# Designing a nanobody against 6-carboxy-5,6,7,8-tetrahydropterin synthase

How can a binder grip a surface where glycines and prolines, which offer no side-chain hydrogen bonds, lie among charged and aromatic residues? That is the problem posed by this mostly helix-and-loop site on 6-carboxy-5,6,7,8-tetrahydropterin synthase from Planctomycetota. Covering nonpolar surface is generally favorable, but burying a polar group without a partner carries a cost.

Target sequence: MYRITVHACFRAEHQLNISGTLEPMHEHDWQVDAAIGGKNLDENGLLFDFNRVKKMLDGAVGGFNDRKLEDCPIFRGKNASAENVAEYIYGTLKPQLPADLRLLYVEVQEAAGCKARYES

Starting nanobody (VHH) sequence: DVQLVESGGGLVQPGGSLRLSCAASGFTFSEGTMGWFRQAPGKEREFIGTILPINGRTWYAVSEKGRFTISRDNSKNTLYLQMNSLRPEDTAVYYCARAVYVPGRGWVEYWGQGTLVTVSS

Every structure and outcome here is a computed prediction, and none is measured. Residues are numbered sequentially along each chain, without an antibody numbering scheme. All mutations are in the binder, and each variant is compared with the parent sequence, meaning the best design so far.

1. Q: Does the variant with R to Y at position 57 and W to D at position 59 lose affinity? A: Yes, a large loss is predicted. In the parent's CDR2, R57 forms a salt bridge with target E87 and a hydrogen bond with target N84, while W59 lies against target K78 and bonds to the backbone of target G77. The variant cannot be placed reliably. Removing a positive charge and adding a negative one near target E87 may contribute.

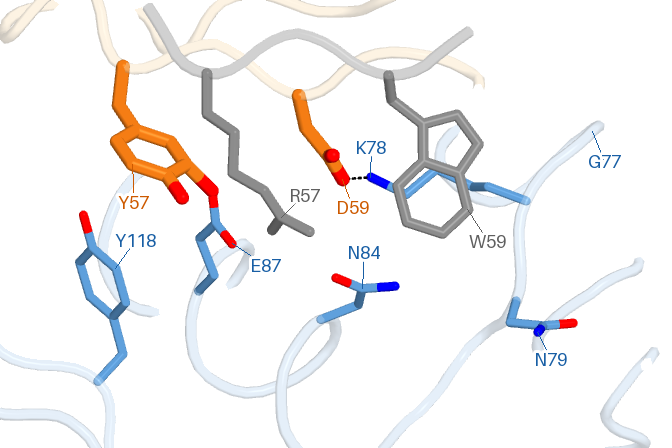
R to Y at position 57 and W to D at position 59 near target K78, N84 and E87, with old side chains gray, new ones orange and target residues blue. The close-ups each come from a single predicted structure, whose polar contacts are dashed; only those that persist from model to model count as bonds in the text.

2. Q: Claim: E to N at position 31 makes a better binder. Agree or disagree? A: Disagree; predicted binding is about equal. Both side chains at this CDR1 position rest on target P95, suggesting that the negative charge adds little. The parent sequence stays.

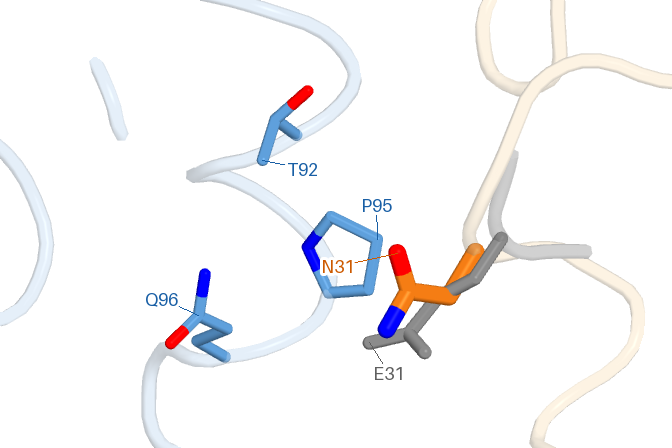
E to N at position 31, near target T92, P95 and Q96.

3. Q: Is the combination of I to L at position 54, W to Y at position 59 and E to M at position 109 enhancing, neutral or detrimental? A: Strongly detrimental, the model predicts. The parent's I54, in CDR2, touches target G91 and K94, and its E109, in CDR3, pairs with target R76. Methionine cannot make that salt bridge, and tyrosine may miss the bond from W59 to the target backbone, but no dependable complex emerges to show which matters.

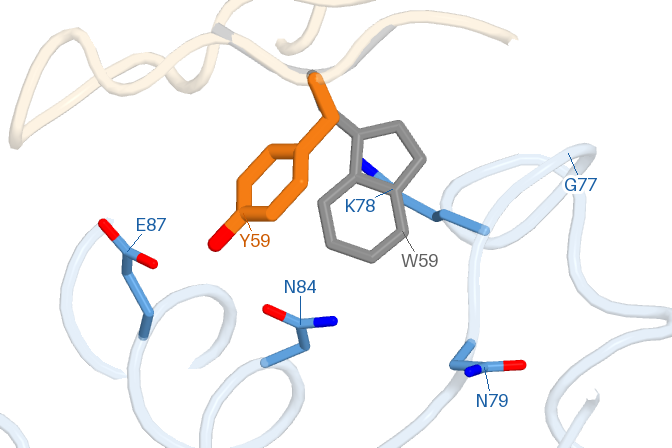
W to Y at position 59, overlaid on the parent's pose near target G77 and K78.

4. Q: Does the variant with I to Y at position 54, W to V at position 107 and E to F at position 109 lose affinity? A: Yes, computed affinity falls sharply. The parent's W107, in CDR3, contacts target G63, F64, C72, P73 and I74 and hydrogen-bonds to that glycine's backbone. The new arrangement is uncertain, but valine probably cannot fill this space. The lost salt bridge at 109 and added bulk at 54 could also hurt.

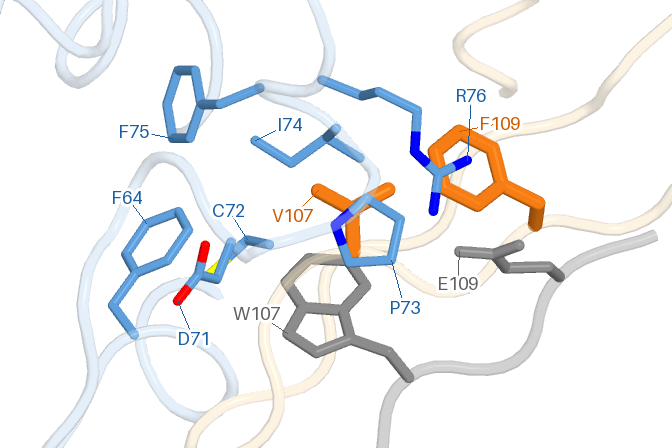
W to V at position 107 and E to F at position 109, overlaid on the parent's pose near target F64, P73 and R76.

5. Q: Claim: L to Y at position 52 with Y to Q at position 101 improves binding. Agree or disagree? A: Disagree; predicted binding is far worse. In the parent, L52 of CDR2 leans on target E87, while Y101 of CDR3 covers target G62 and G63 and bonds to the former's backbone. Glycines leave room for a flat ring, which glutamine lacks, and tyrosine may crowd position 52. Neither idea can be checked, since the variant has no well-defined placement.

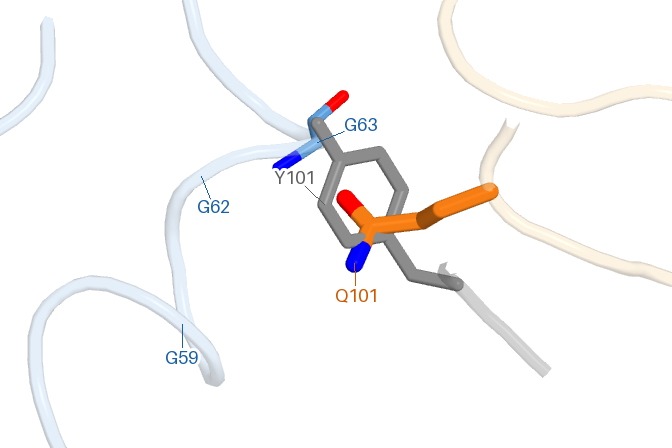
Y to Q at position 101, near target G62 and G63.

6. Q: Classify E to I at position 31 with T to V at position 33: enhancing, neutral or detrimental? A: Enhancing, by prediction. I31 keeps the contact with target P95, and V33 settles against target I74 and Y88, which threonine only grazes. Both CDR1 mutations bring nonpolar surface to largely nonpolar partners, a plausible reason for the gain, though neither earns the credit alone. This variant becomes the parent sequence.

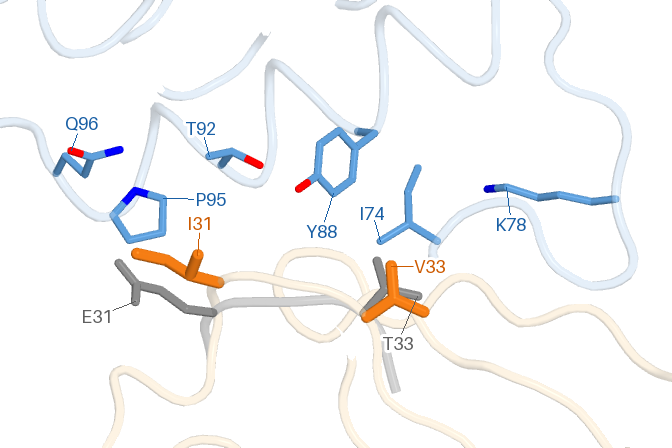
E to I at position 31 and T to V at position 33, near target I74, Y88 and P95.

7. Q: Does the variant with I to N at position 31 and Y to F at position 101 lose affinity? A: Yes, the expected loss is large. Asparagine replaces a hydrophobic partner for target P95, and phenylalanine lacks the hydroxyl with which Y101 can bond to the backbone of target G62. Either could matter, and the model finds no convincing binding mode.

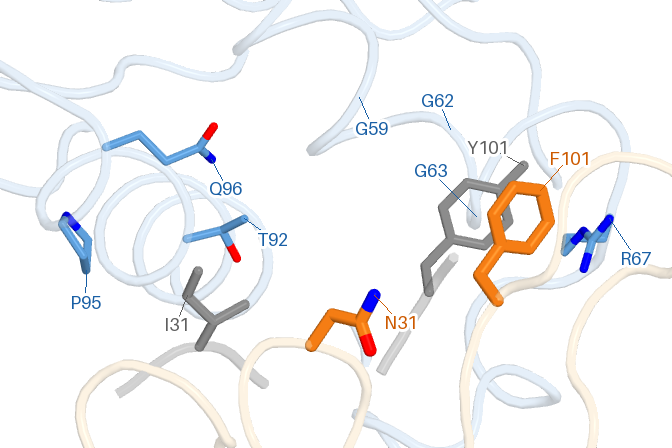
I to N at position 31 and Y to F at position 101, near target G62, G63 and P95.

8. Q: Claim: G to D at position 104 improves on the parent sequence. Agree or disagree? A: Disagree; it is predicted to bind worse. Neither residue at this CDR3 position touches the target consistently, so the contacts do not explain the loss.

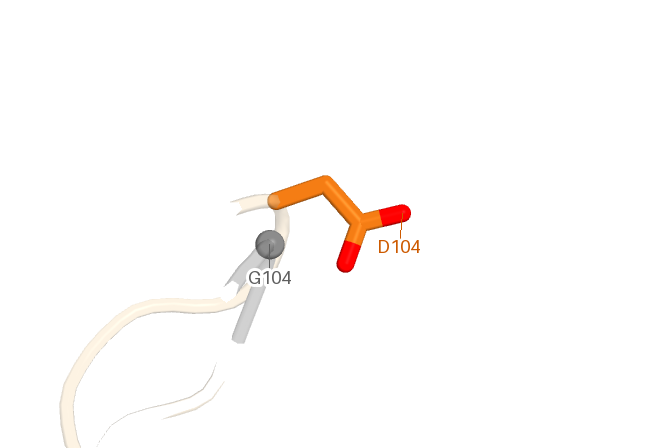
G to D at position 104, with no target residue near enough to draw.

9. Q: Is I to H at position 54 with W to M at position 107 enhancing, neutral or detrimental? A: Highly detrimental to modelled affinity. The parent's I54 now sits on target G91 and P95, where histidine would be more polar. Methionine lacks the broad ring that W107 sets against target F64, P73 and I74. Both are possible causes, as the variant's contacts remain unresolved.

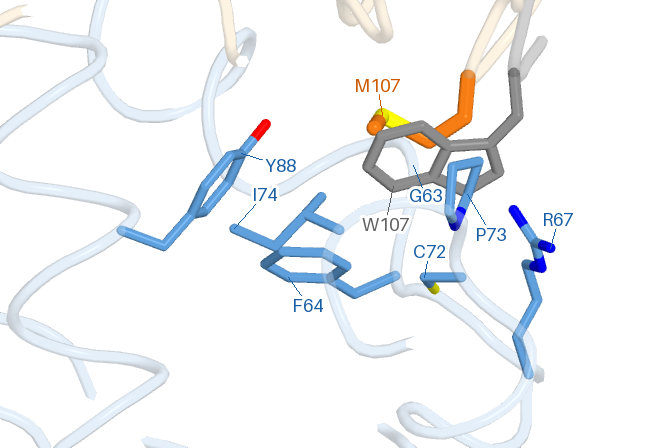
W to M at position 107, near target G63, F64, P73 and I74.

10. Q: Does the variant with I to L at position 31, V to T at position 33 and I to V at position 54 lose affinity? A: Yes, predicted affinity drops. L31 still meets target P95, and V54 adds target K94 to its neighbors. T33 keeps target I74 but loses target Y88. Its polar hydroxyl may suit this patch poorly, but the three effects cannot be separated.

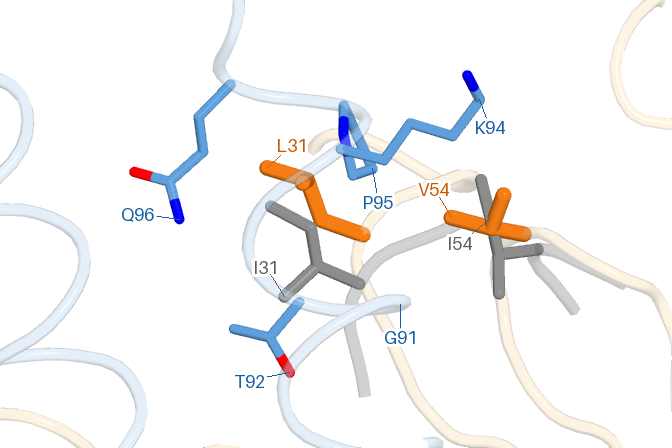
I to L at position 31 and I to V at position 54, near target G91, K94 and P95.

11. Q: Claim: G to M at position 32 with R to Q at position 57 makes a better binder. Agree or disagree? A: Disagree; computed binding is much worse. The parent's G32, in CDR1, just brushes target Y88 and may have little room for a side chain. Glutamine removes a like charge near target K78, but also forfeits the salt bridge to target E87. No trustworthy geometry results.

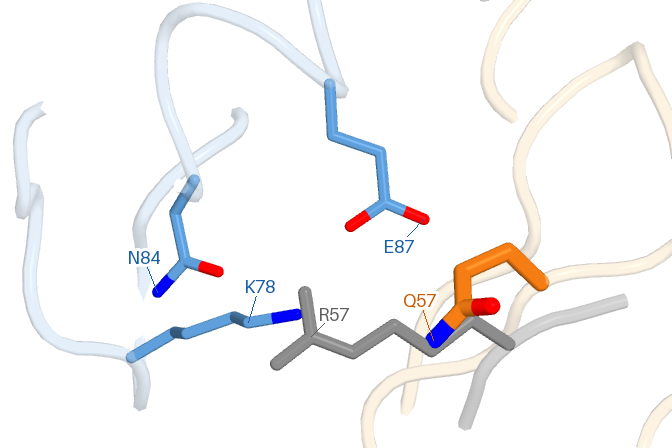
R to Q at position 57, near target K78, N84 and E87.

12. Q: Classify V to Y at position 33: enhancing, neutral or detrimental? A: About neutral in the prediction. Tyrosine keeps the contact with target I74 and gives up target Y88, so the latter appears dispensable here, or the larger ring compensates. The parent sequence retains V33.

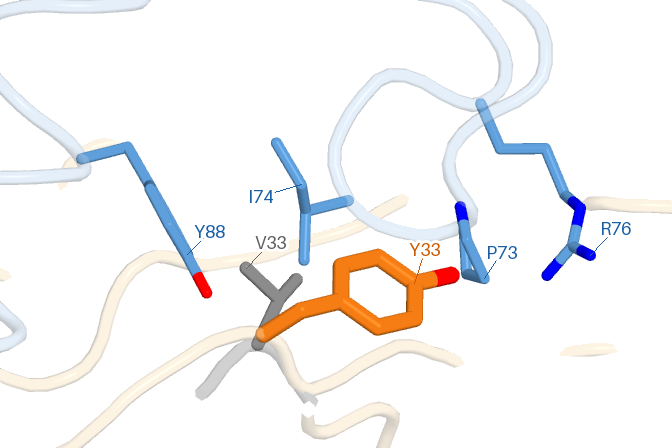
V to Y at position 33, near target I74 and Y88.

13. Q: Does the variant with P to V at position 53, I to V at position 54 and G to D at position 104 lose affinity? A: No, it is predicted to gain affinity. V54 adds target K94 while keeping target G91 and P95. Positions 53 and 104 make no lasting contact before or after. Elsewhere, binder S30, I31 and L52 pick up target P95, Q96 and Y88, respectively. Replacing the CDR2 proline may let the loops resettle, although that mutation is not tested alone. All three carry forward, including D104, which is unfavorable by itself in variant 8.

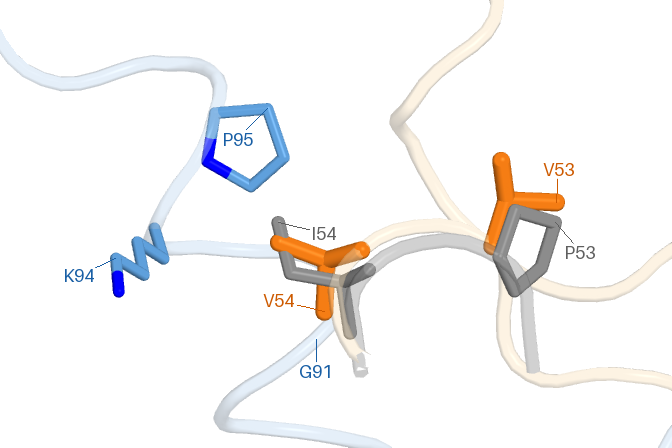
P to V at position 53 and I to V at position 54, near target G91, K94 and P95.

14. Q: Claim: I to N at position 31 with G to L at position 32 improves binding. Agree or disagree? A: Disagree; far weaker binding is expected. I31 contacts target T92, P95 and Q96, whereas N31 only skims target T92. L32 loses glycine's faint contacts with target G91 and T92, and binder S30 leaves target P95. CDR1 appears to pull away from this helix.

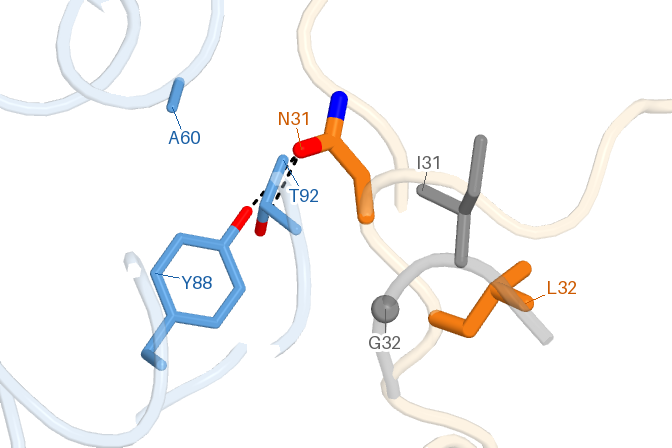
I to N at position 31 and G to L at position 32, with the parent overlaid on the new pose near target Y88 and T92.

15. Q: Is G to H at position 32 with E to D at position 109 enhancing, neutral or detrimental? A: Severely detrimental, as modelled. E109 rests on target P73 and pairs with target R76. Aspartate keeps the charge but may fall short, while histidine may crowd the spot where G32 approaches target G91 and T92. The variant's placement is too uncertain to tell.

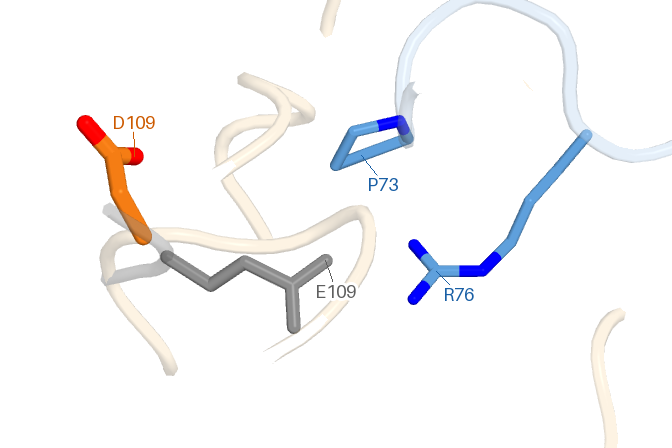
E to D at position 109, overlaid on the parent's pose near target P73 and R76.

16. Q: Does the variant with I to T at position 31, W to E at position 59 and Y to E at position 101 lose affinity? A: Yes, a steep decline is predicted. The rings covering target K78, G62 and G63 become carboxylates, which are costly to bury, and threonine offers target P95 less nonpolar surface. Lost packing is a likely cause, though no clear bound structure is obtained.

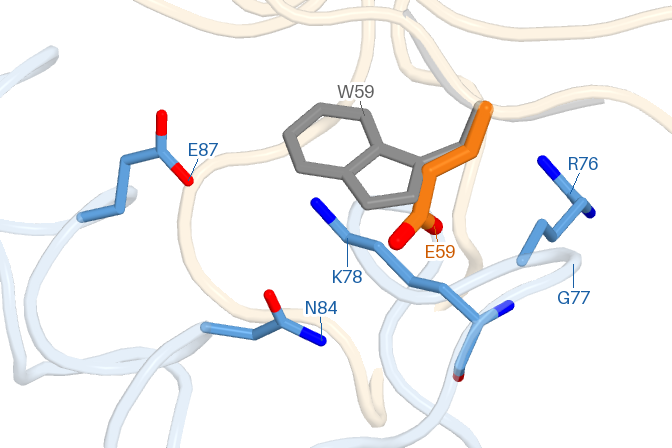
W to E at position 59, overlaid on the parent's pose near target G77 and K78.

17. Q: Claim: V to M at position 54 makes a better binder. Agree or disagree? A: Agree, it is predicted to bind better. Methionine keeps target G91 and P95 and trades target K94 for target Y90. Its longer, flexible side chain probably reaches aromatic surface that valine cannot. This mutation is kept.

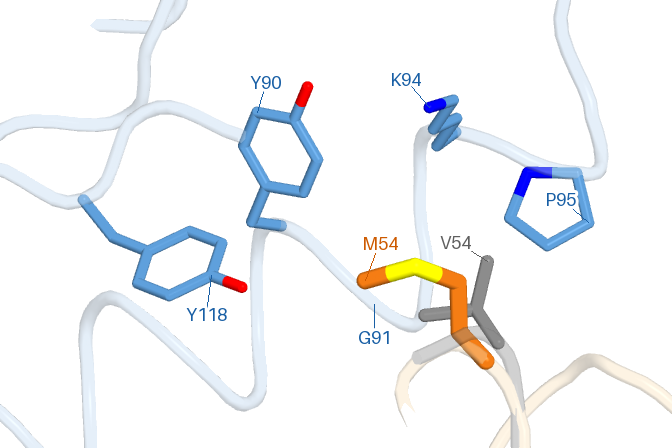
V to M at position 54, near target Y90, G91, K94 and P95.

Variant 17 is the best design overall, with far better predicted binding than the start. It carries the new binder residues I31, V33, V53, M54 and D104.

Final sequence: DVQLVESGGGLVQPGGSLRLSCAASGFTFSIGVMGWFRQAPGKEREFIGTILVMNGRTWYAVSEKGRFTISRDNSKNTLYLQMNSLRPEDTAVYYCARAVYVPDRGWVEYWGQGTLVTVSS

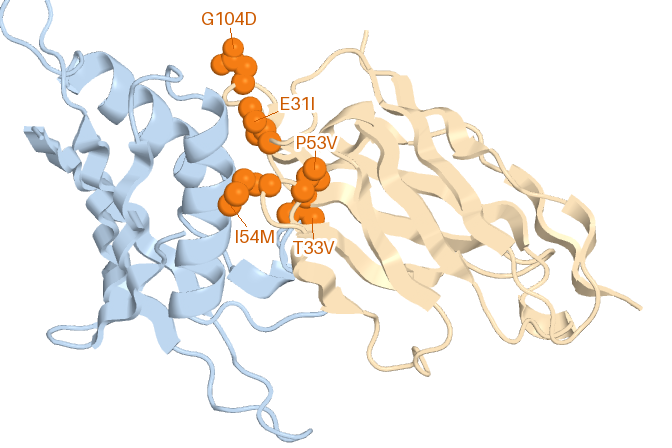
The final complex, with the target pale blue, the binder pale orange and side chains that differ from the start as orange spheres.

What does this target want from a binder? The predictions favor nonpolar side chains along the helix bearing target Y88 to Q96: isoleucine at binder position 31, valine at 33 (tyrosine does about as well) and methionine at 54, the only gain isolated by a single mutation. Binder V53 and D104 are supported only as part of a combination.

The favored designs also keep aromatic W59, Y101 and W107 against target K78, the target glycine pair and the patch around target P73, respectively. Binder R57 and E109 supply long, opposite charges for target E87 and R76. Binder L52 packs against target E87 and Y88, while the untested N55, F37 and F47 add further contacts.

The predictions argue against shrinking those rings, neutralizing or shortening those charges, or adding bulk at binder G32. Each warning comes from variants with several mutations, so the cost of any one remains an inference.